Designing a minibinder against SecA

The target is preprotein translocase SecA from Echinimonadaceae, possibly a single domain of it.

Target sequence: MKINLCPCGSNLKTKDCCAAIHLSAKLARHPEQLMRARYTAHATKNVAFILASWHPSTRPEDSAAIQQWNDECTWLALNVAQSRKLGSKGLVEFVALYRQGGQLKQHHEVANFKFEKGQWWYVDRTD

Starting binder: QPYPLSEEERRKLRQMMRRAQEHGLSREEIRTGADIFLDSLSRFNGHPFSREDLEEIVEEFFREQ

Every structure and binding effect described here is predicted by computation, not measured.

In the binder's first helix, R11 hydrogen-bonds to the target's G9 backbone and to N11, which it also rests against. What does R11K do to affinity?

Prediction: Affinity decreases, so the starting design remains the current lead. Lysine still touches N11 but makes neither hydrogen bond, probably because it lacks arginine's broad array of donors.

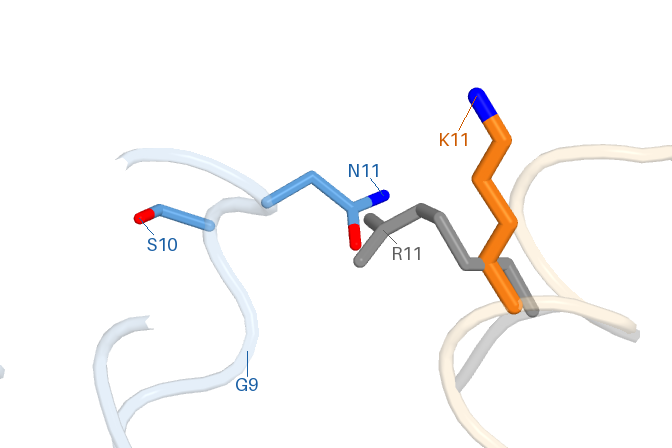
R11K beside target G9, S10 and N11, with the old side chain gray, the new one orange and target residues blue. In every panel, a dashed line is a polar contact in that particular model; only those that persist from model to model count as bonds in the text.

Also in the first helix, K12 lies near the target's like-charged R36, A20 grazes target L76, and H23 rests on target T74. How does K12Y+A20I+H23L change affinity?

Prediction: It probably lowers it sharply. All three new side chains find contacts, with Y12 hydrogen-bonding to the target's L78 backbone. But binder R11 and Q15 lose their bonds to the backbone of target G9 and C6, suggesting that added bulk displaces the helix.

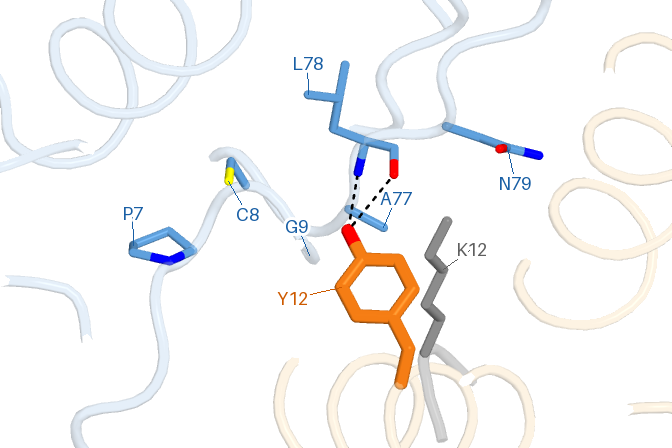
K12Y near target G9, A77 and L78.

The binder's loop residue L25 leans on target R99, and F37, in its second helix, on target N79. What should we expect from changing both, along with K12, in K12E+L25E+F37I?

Prediction: Binding is expected to diminish greatly. No reliable complex emerges, so we cannot assign the loss to one change.

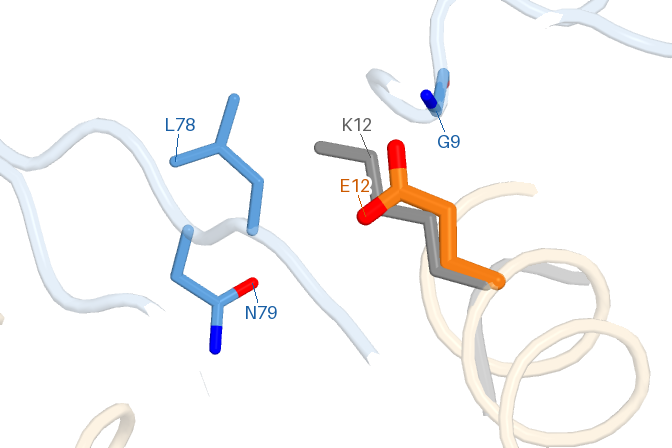
K12E overlaid on the earlier pose, near target G9, L78 and N79.

Binder R19 hydrogen-bonds to the target's W75 backbone and lies against W75 and L76, while L41 skims target N79. With R11's bonds also in play, is R11E+R19K+L41P a weaker or stronger partner?

Prediction: Much weaker, it appears, with no dependable placement on the target. Losing two arginines could contribute, as could proline disrupting the second helix.

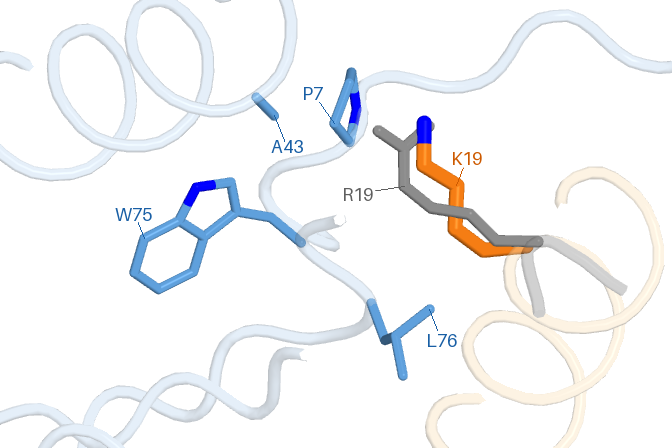
R19K near target P7, W75 and L76.

E22, in the binder's first helix, has no lasting target contact. Is E22L an upgrade?

Prediction: No, it is a sideways move and is not kept. Leucine finds no partner either, and binder R19 slips off target L76 at no evident cost.

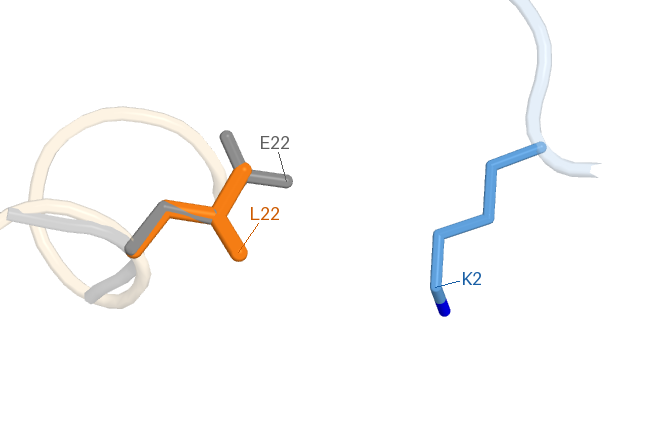
E22L near target K2.

E29, in the binder's second helix, forms a salt bridge with target R99. What does E29K do to affinity?

Prediction: Affinity decreases sharply. Lysine bonds to the target's G102 backbone, and the backbone of binder H23 bonds to R99, but these apparently cannot make up for replacing an attractive charge pair with a repulsive one.

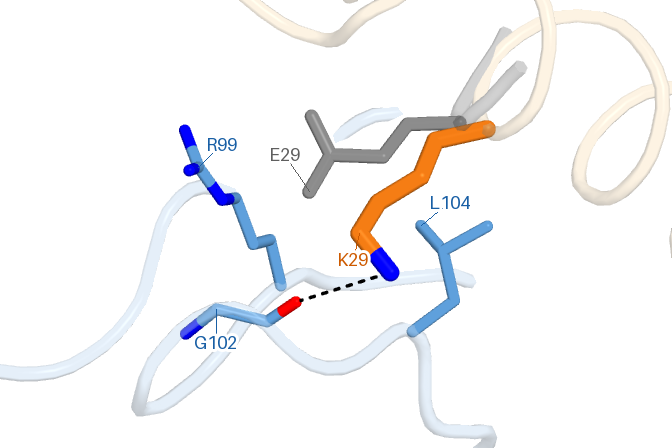
E29K among target R99, G102 and L104.

Binder F44 covers target N79, V80, A81, F94 and V95, with L41 at the edge of N79 and L25 on R99. How does L25R+L41R+F44Y change affinity?

Prediction: It probably lowers it greatly, and the binding arrangement becomes uncertain. An arginine beside target R99 is one plausible cause, though it is not tested alone.

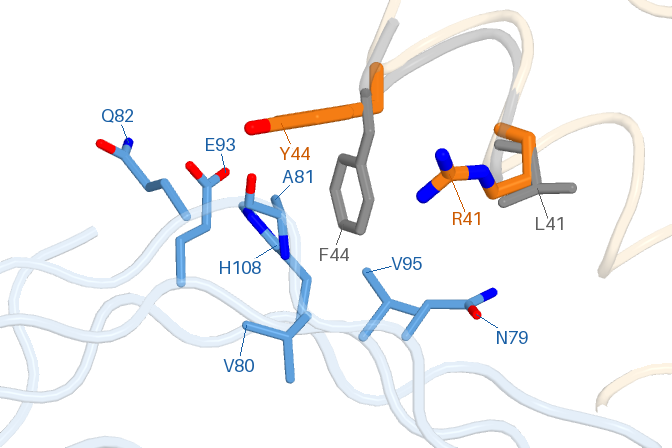
F44Y and L41R overlaid on the earlier pose, near target N79, A81 and V95.

What should we expect from E22D, which shortens a binder side chain that has no steady partner?

Prediction: Essentially no effect is expected, and the current lead stands. Aspartate also stays free of the target, suggesting that this position contributes little.

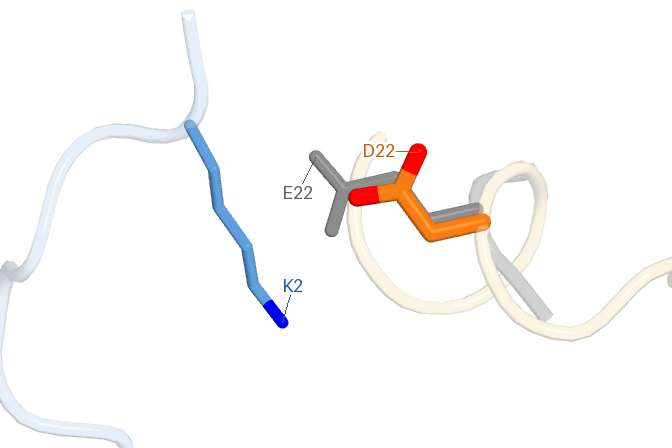
E22D near target K2.

Binder M16 nestles against target L76, A77 and L97, while A20 brushes L76 and F37 rests on N79. Is M16L+A20W+F37N a weaker or stronger partner?

Prediction: Much weaker, it appears. W20 reaches L76 and L97, and N37 hydrogen-bonds to N79, but L16 keeps only A77 and binder R11 loses its hold on target G9 and N11. Bulk at position 20 may again be shifting the first helix.

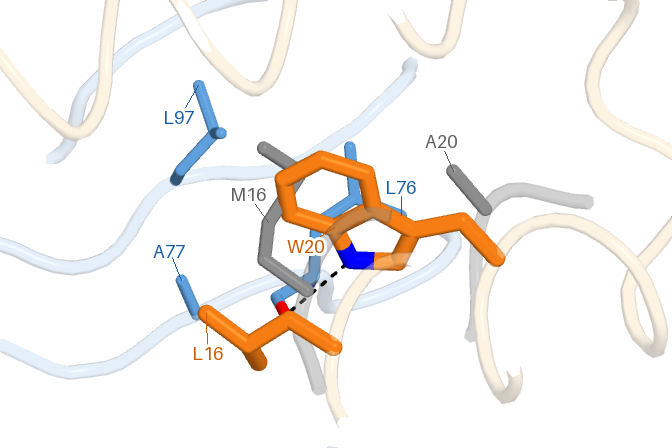
M16L and A20W against target L76, A77 and L97.

Is F37R, replacing only the binder's ring on target N79, an upgrade?

Prediction: No, it is a large downgrade, with no convincing bound structure. A long, charged side chain may be hard to accommodate against this target strand.

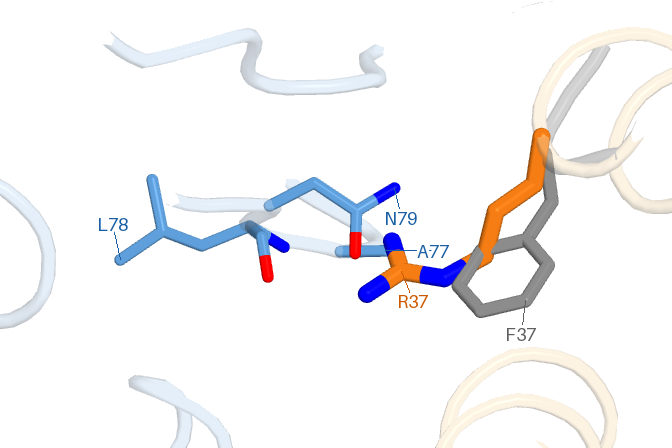
F37R overlaid on the earlier pose, near target A77, L78 and N79.

Return to binder E29 and its salt bridge with target R99. What does E29R do to affinity?

Prediction: Affinity decreases sharply, and the binder has no settled position. As with lysine, repulsion from R99 is the likely reason.

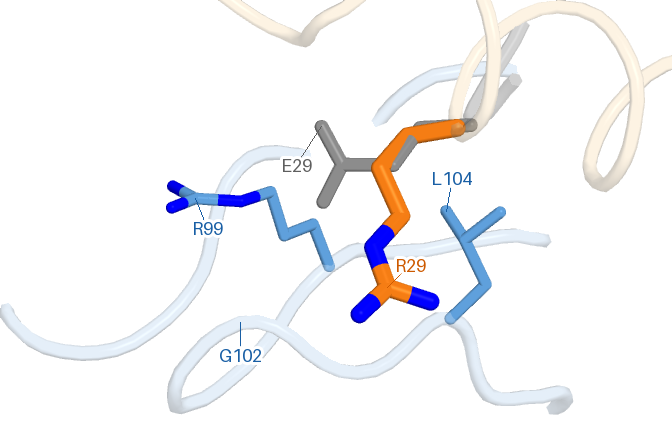
E29R near target R99, G102 and L104.

Binder R19 holds target W75 and L76, while L25 and E29 both meet R99. How does R19E+L25S+E29N change affinity?

Prediction: It probably lowers it greatly. No trustworthy complex forms, perhaps because several supports disappear together.

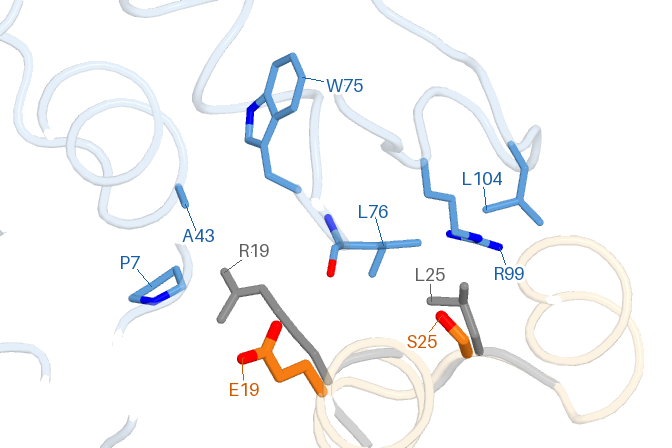
R19E and L25S overlaid on the earlier pose, near target W75, L76 and R99.

What should we expect from R11H+E22Q+E29D, which alters the binder's contact with target G9 and N11, the unengaged E22, and the partner of target R99?

Prediction: Binding is expected to diminish greatly. H11 touches N11 without hydrogen bonds, Q22 grazes target K2, and D29 scarcely reaches R99. The negative charge survives, so reach may matter too, although the loss at position 11 confounds the comparison.

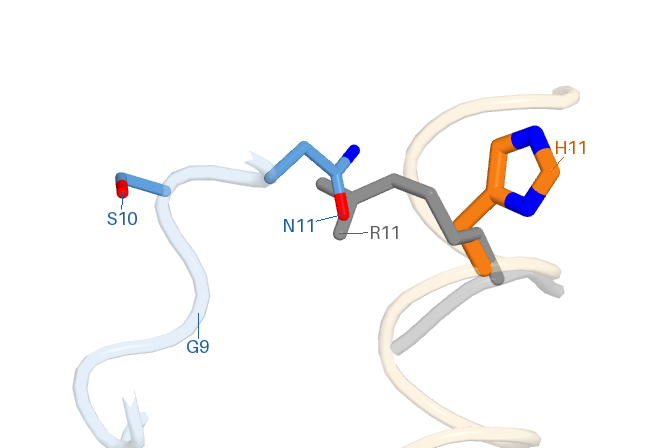
R11H beside target G9, S10 and N11.

Consider binder F37 on target N79 again. Is F37Q a weaker or stronger partner?

Prediction: Stronger, it appears, and it becomes the current lead. Glutamine hydrogen-bonds to N79 and touches target L97. Binder S40 now bonds to target Q106, while F44 loses F94. A neutral amide of this length probably suits the polar N79 better than a ring does.

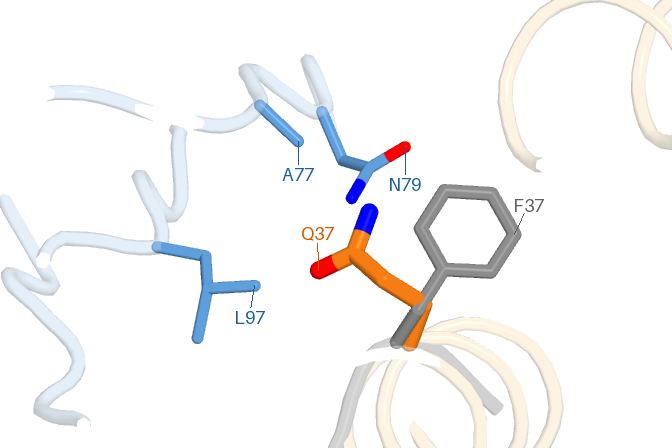
F37Q among target A77, N79 and L97.

Binder Q37 now engages target N79 and L97, with A20 still just touching L76 and L25 on R99. Is A20G+L25N+Q37M an upgrade?

Prediction: No, it is a large downgrade. N25 bonds to R99, and M37 contacts A77, N79 and L97 without the hydrogen bond. Binder S40 switches from Q106 back to N79, and I36 leaves target L104. The lost amide or a helix loosened by glycine could be responsible.

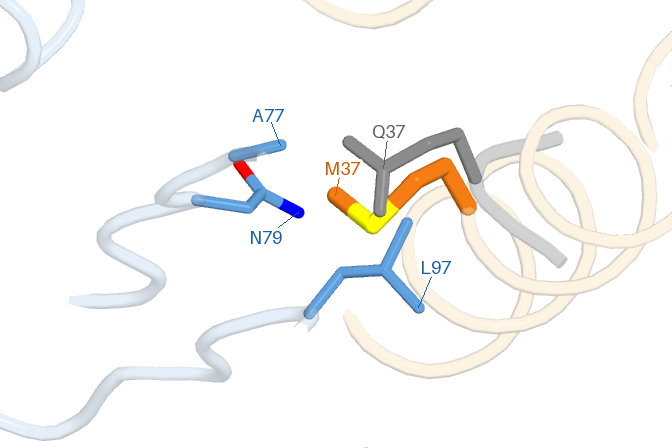
Q37M among target A77, N79 and L97.

Binder Q15 bonds to the target's C6 backbone, R19 to the W75 backbone, and E29 pairs with R99. What does Q15E+R19Q+E29R do to affinity?

Prediction: Affinity decreases sharply, with no credible placement. E29R was very damaging alone, so we learn little about the other two changes.

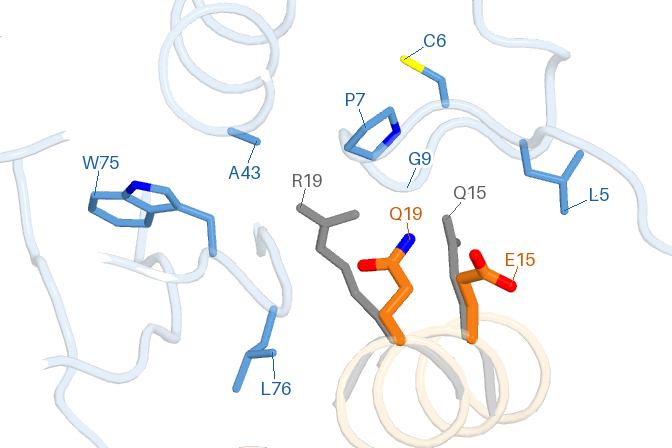
R19Q and Q15E overlaid on the earlier pose, near target C6, P7, W75 and L76.

In the current lead, Q15 bonds to the backbone of target C6, S40 bonds to target Q106, and F44 sits on target A81 and V95. How does Q15D+S40T+F44I change affinity?

Prediction: It probably raises it, and this becomes the current lead. T40 keeps the Q106 bond and adds packing against N79 and V95, while I44 sits on N79 and A81. D15 has no steady contact, but binder R19 trades its W75 bond for bonds to the L5 and C6 backbone and rests on P7. Q37 loses L97. Either the branched side chains or the repositioned arginine could explain the gain.

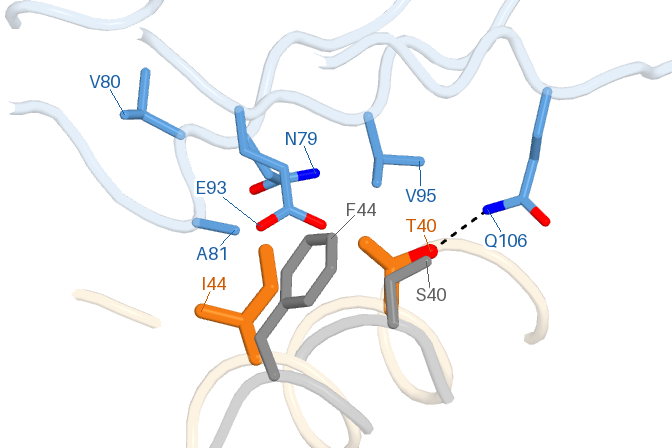
F44I and S40T near target N79, A81, V95 and Q106.

R10, in the binder's first helix, makes no sustained target contact. What should we expect from R10K?

Prediction: Essentially no effect is expected, and the change is not kept. Lysine preserves the charge and likewise stays clear of the target.

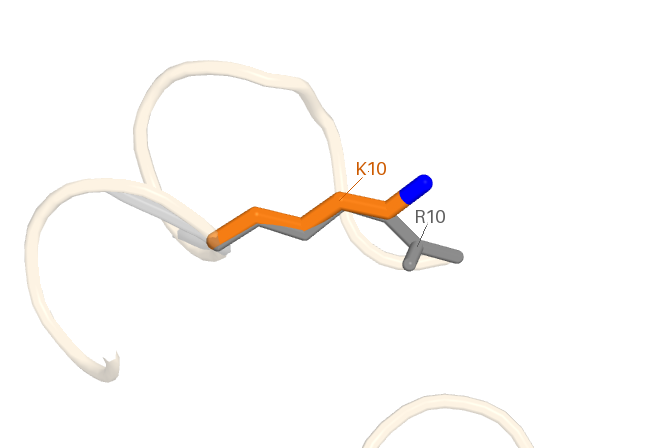
R10K, with no target residue close enough to draw.

The best design therefore carries Q15D+F37Q+S40T+F44I. It is predicted to bind far better than the start, with a confidently modelled interface.

Final binder: QPYPLSEEERRKLRDMMRRAQEHGLSREEIRTGADIQLDTLSRINGHPFSREDLEEIVEEFFREQ

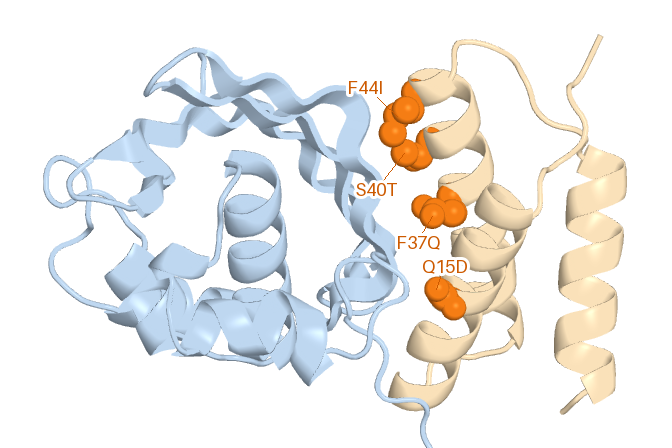
The final complex, with the target pale blue, the binder pale orange and side chains that differ from the start as orange spheres.

So what does this target want? The predictions favor glutamate at binder position 29 to pair with target R99, and glutamine at 37 to hydrogen-bond with N79. They favor arginine at 11 for the backbone of target G9, and the best design uses another at 19 for the backbone of L5 and C6.

Between these polar contacts, the favored design lays moderately sized nonpolar groups on the target's strands: M16, A20 and L25 around L76, and T32 and I36 on L104, with H23 resting on T74. T40 and I44 cover the region around N79, though their benefit is predicted only together with D15. Positions 10 and 22 appear indifferent to the changes tried.

The predictions argue against positive charge at 29, arginine at 37 and lysine at 11. Less certainly, since these changes come only in combinations, they discourage bulk at 20, polar replacements at 25 and proline in the second helix. New contacts offer little predicted benefit when established hydrogen bonds or the R99 salt bridge are lost without a good replacement.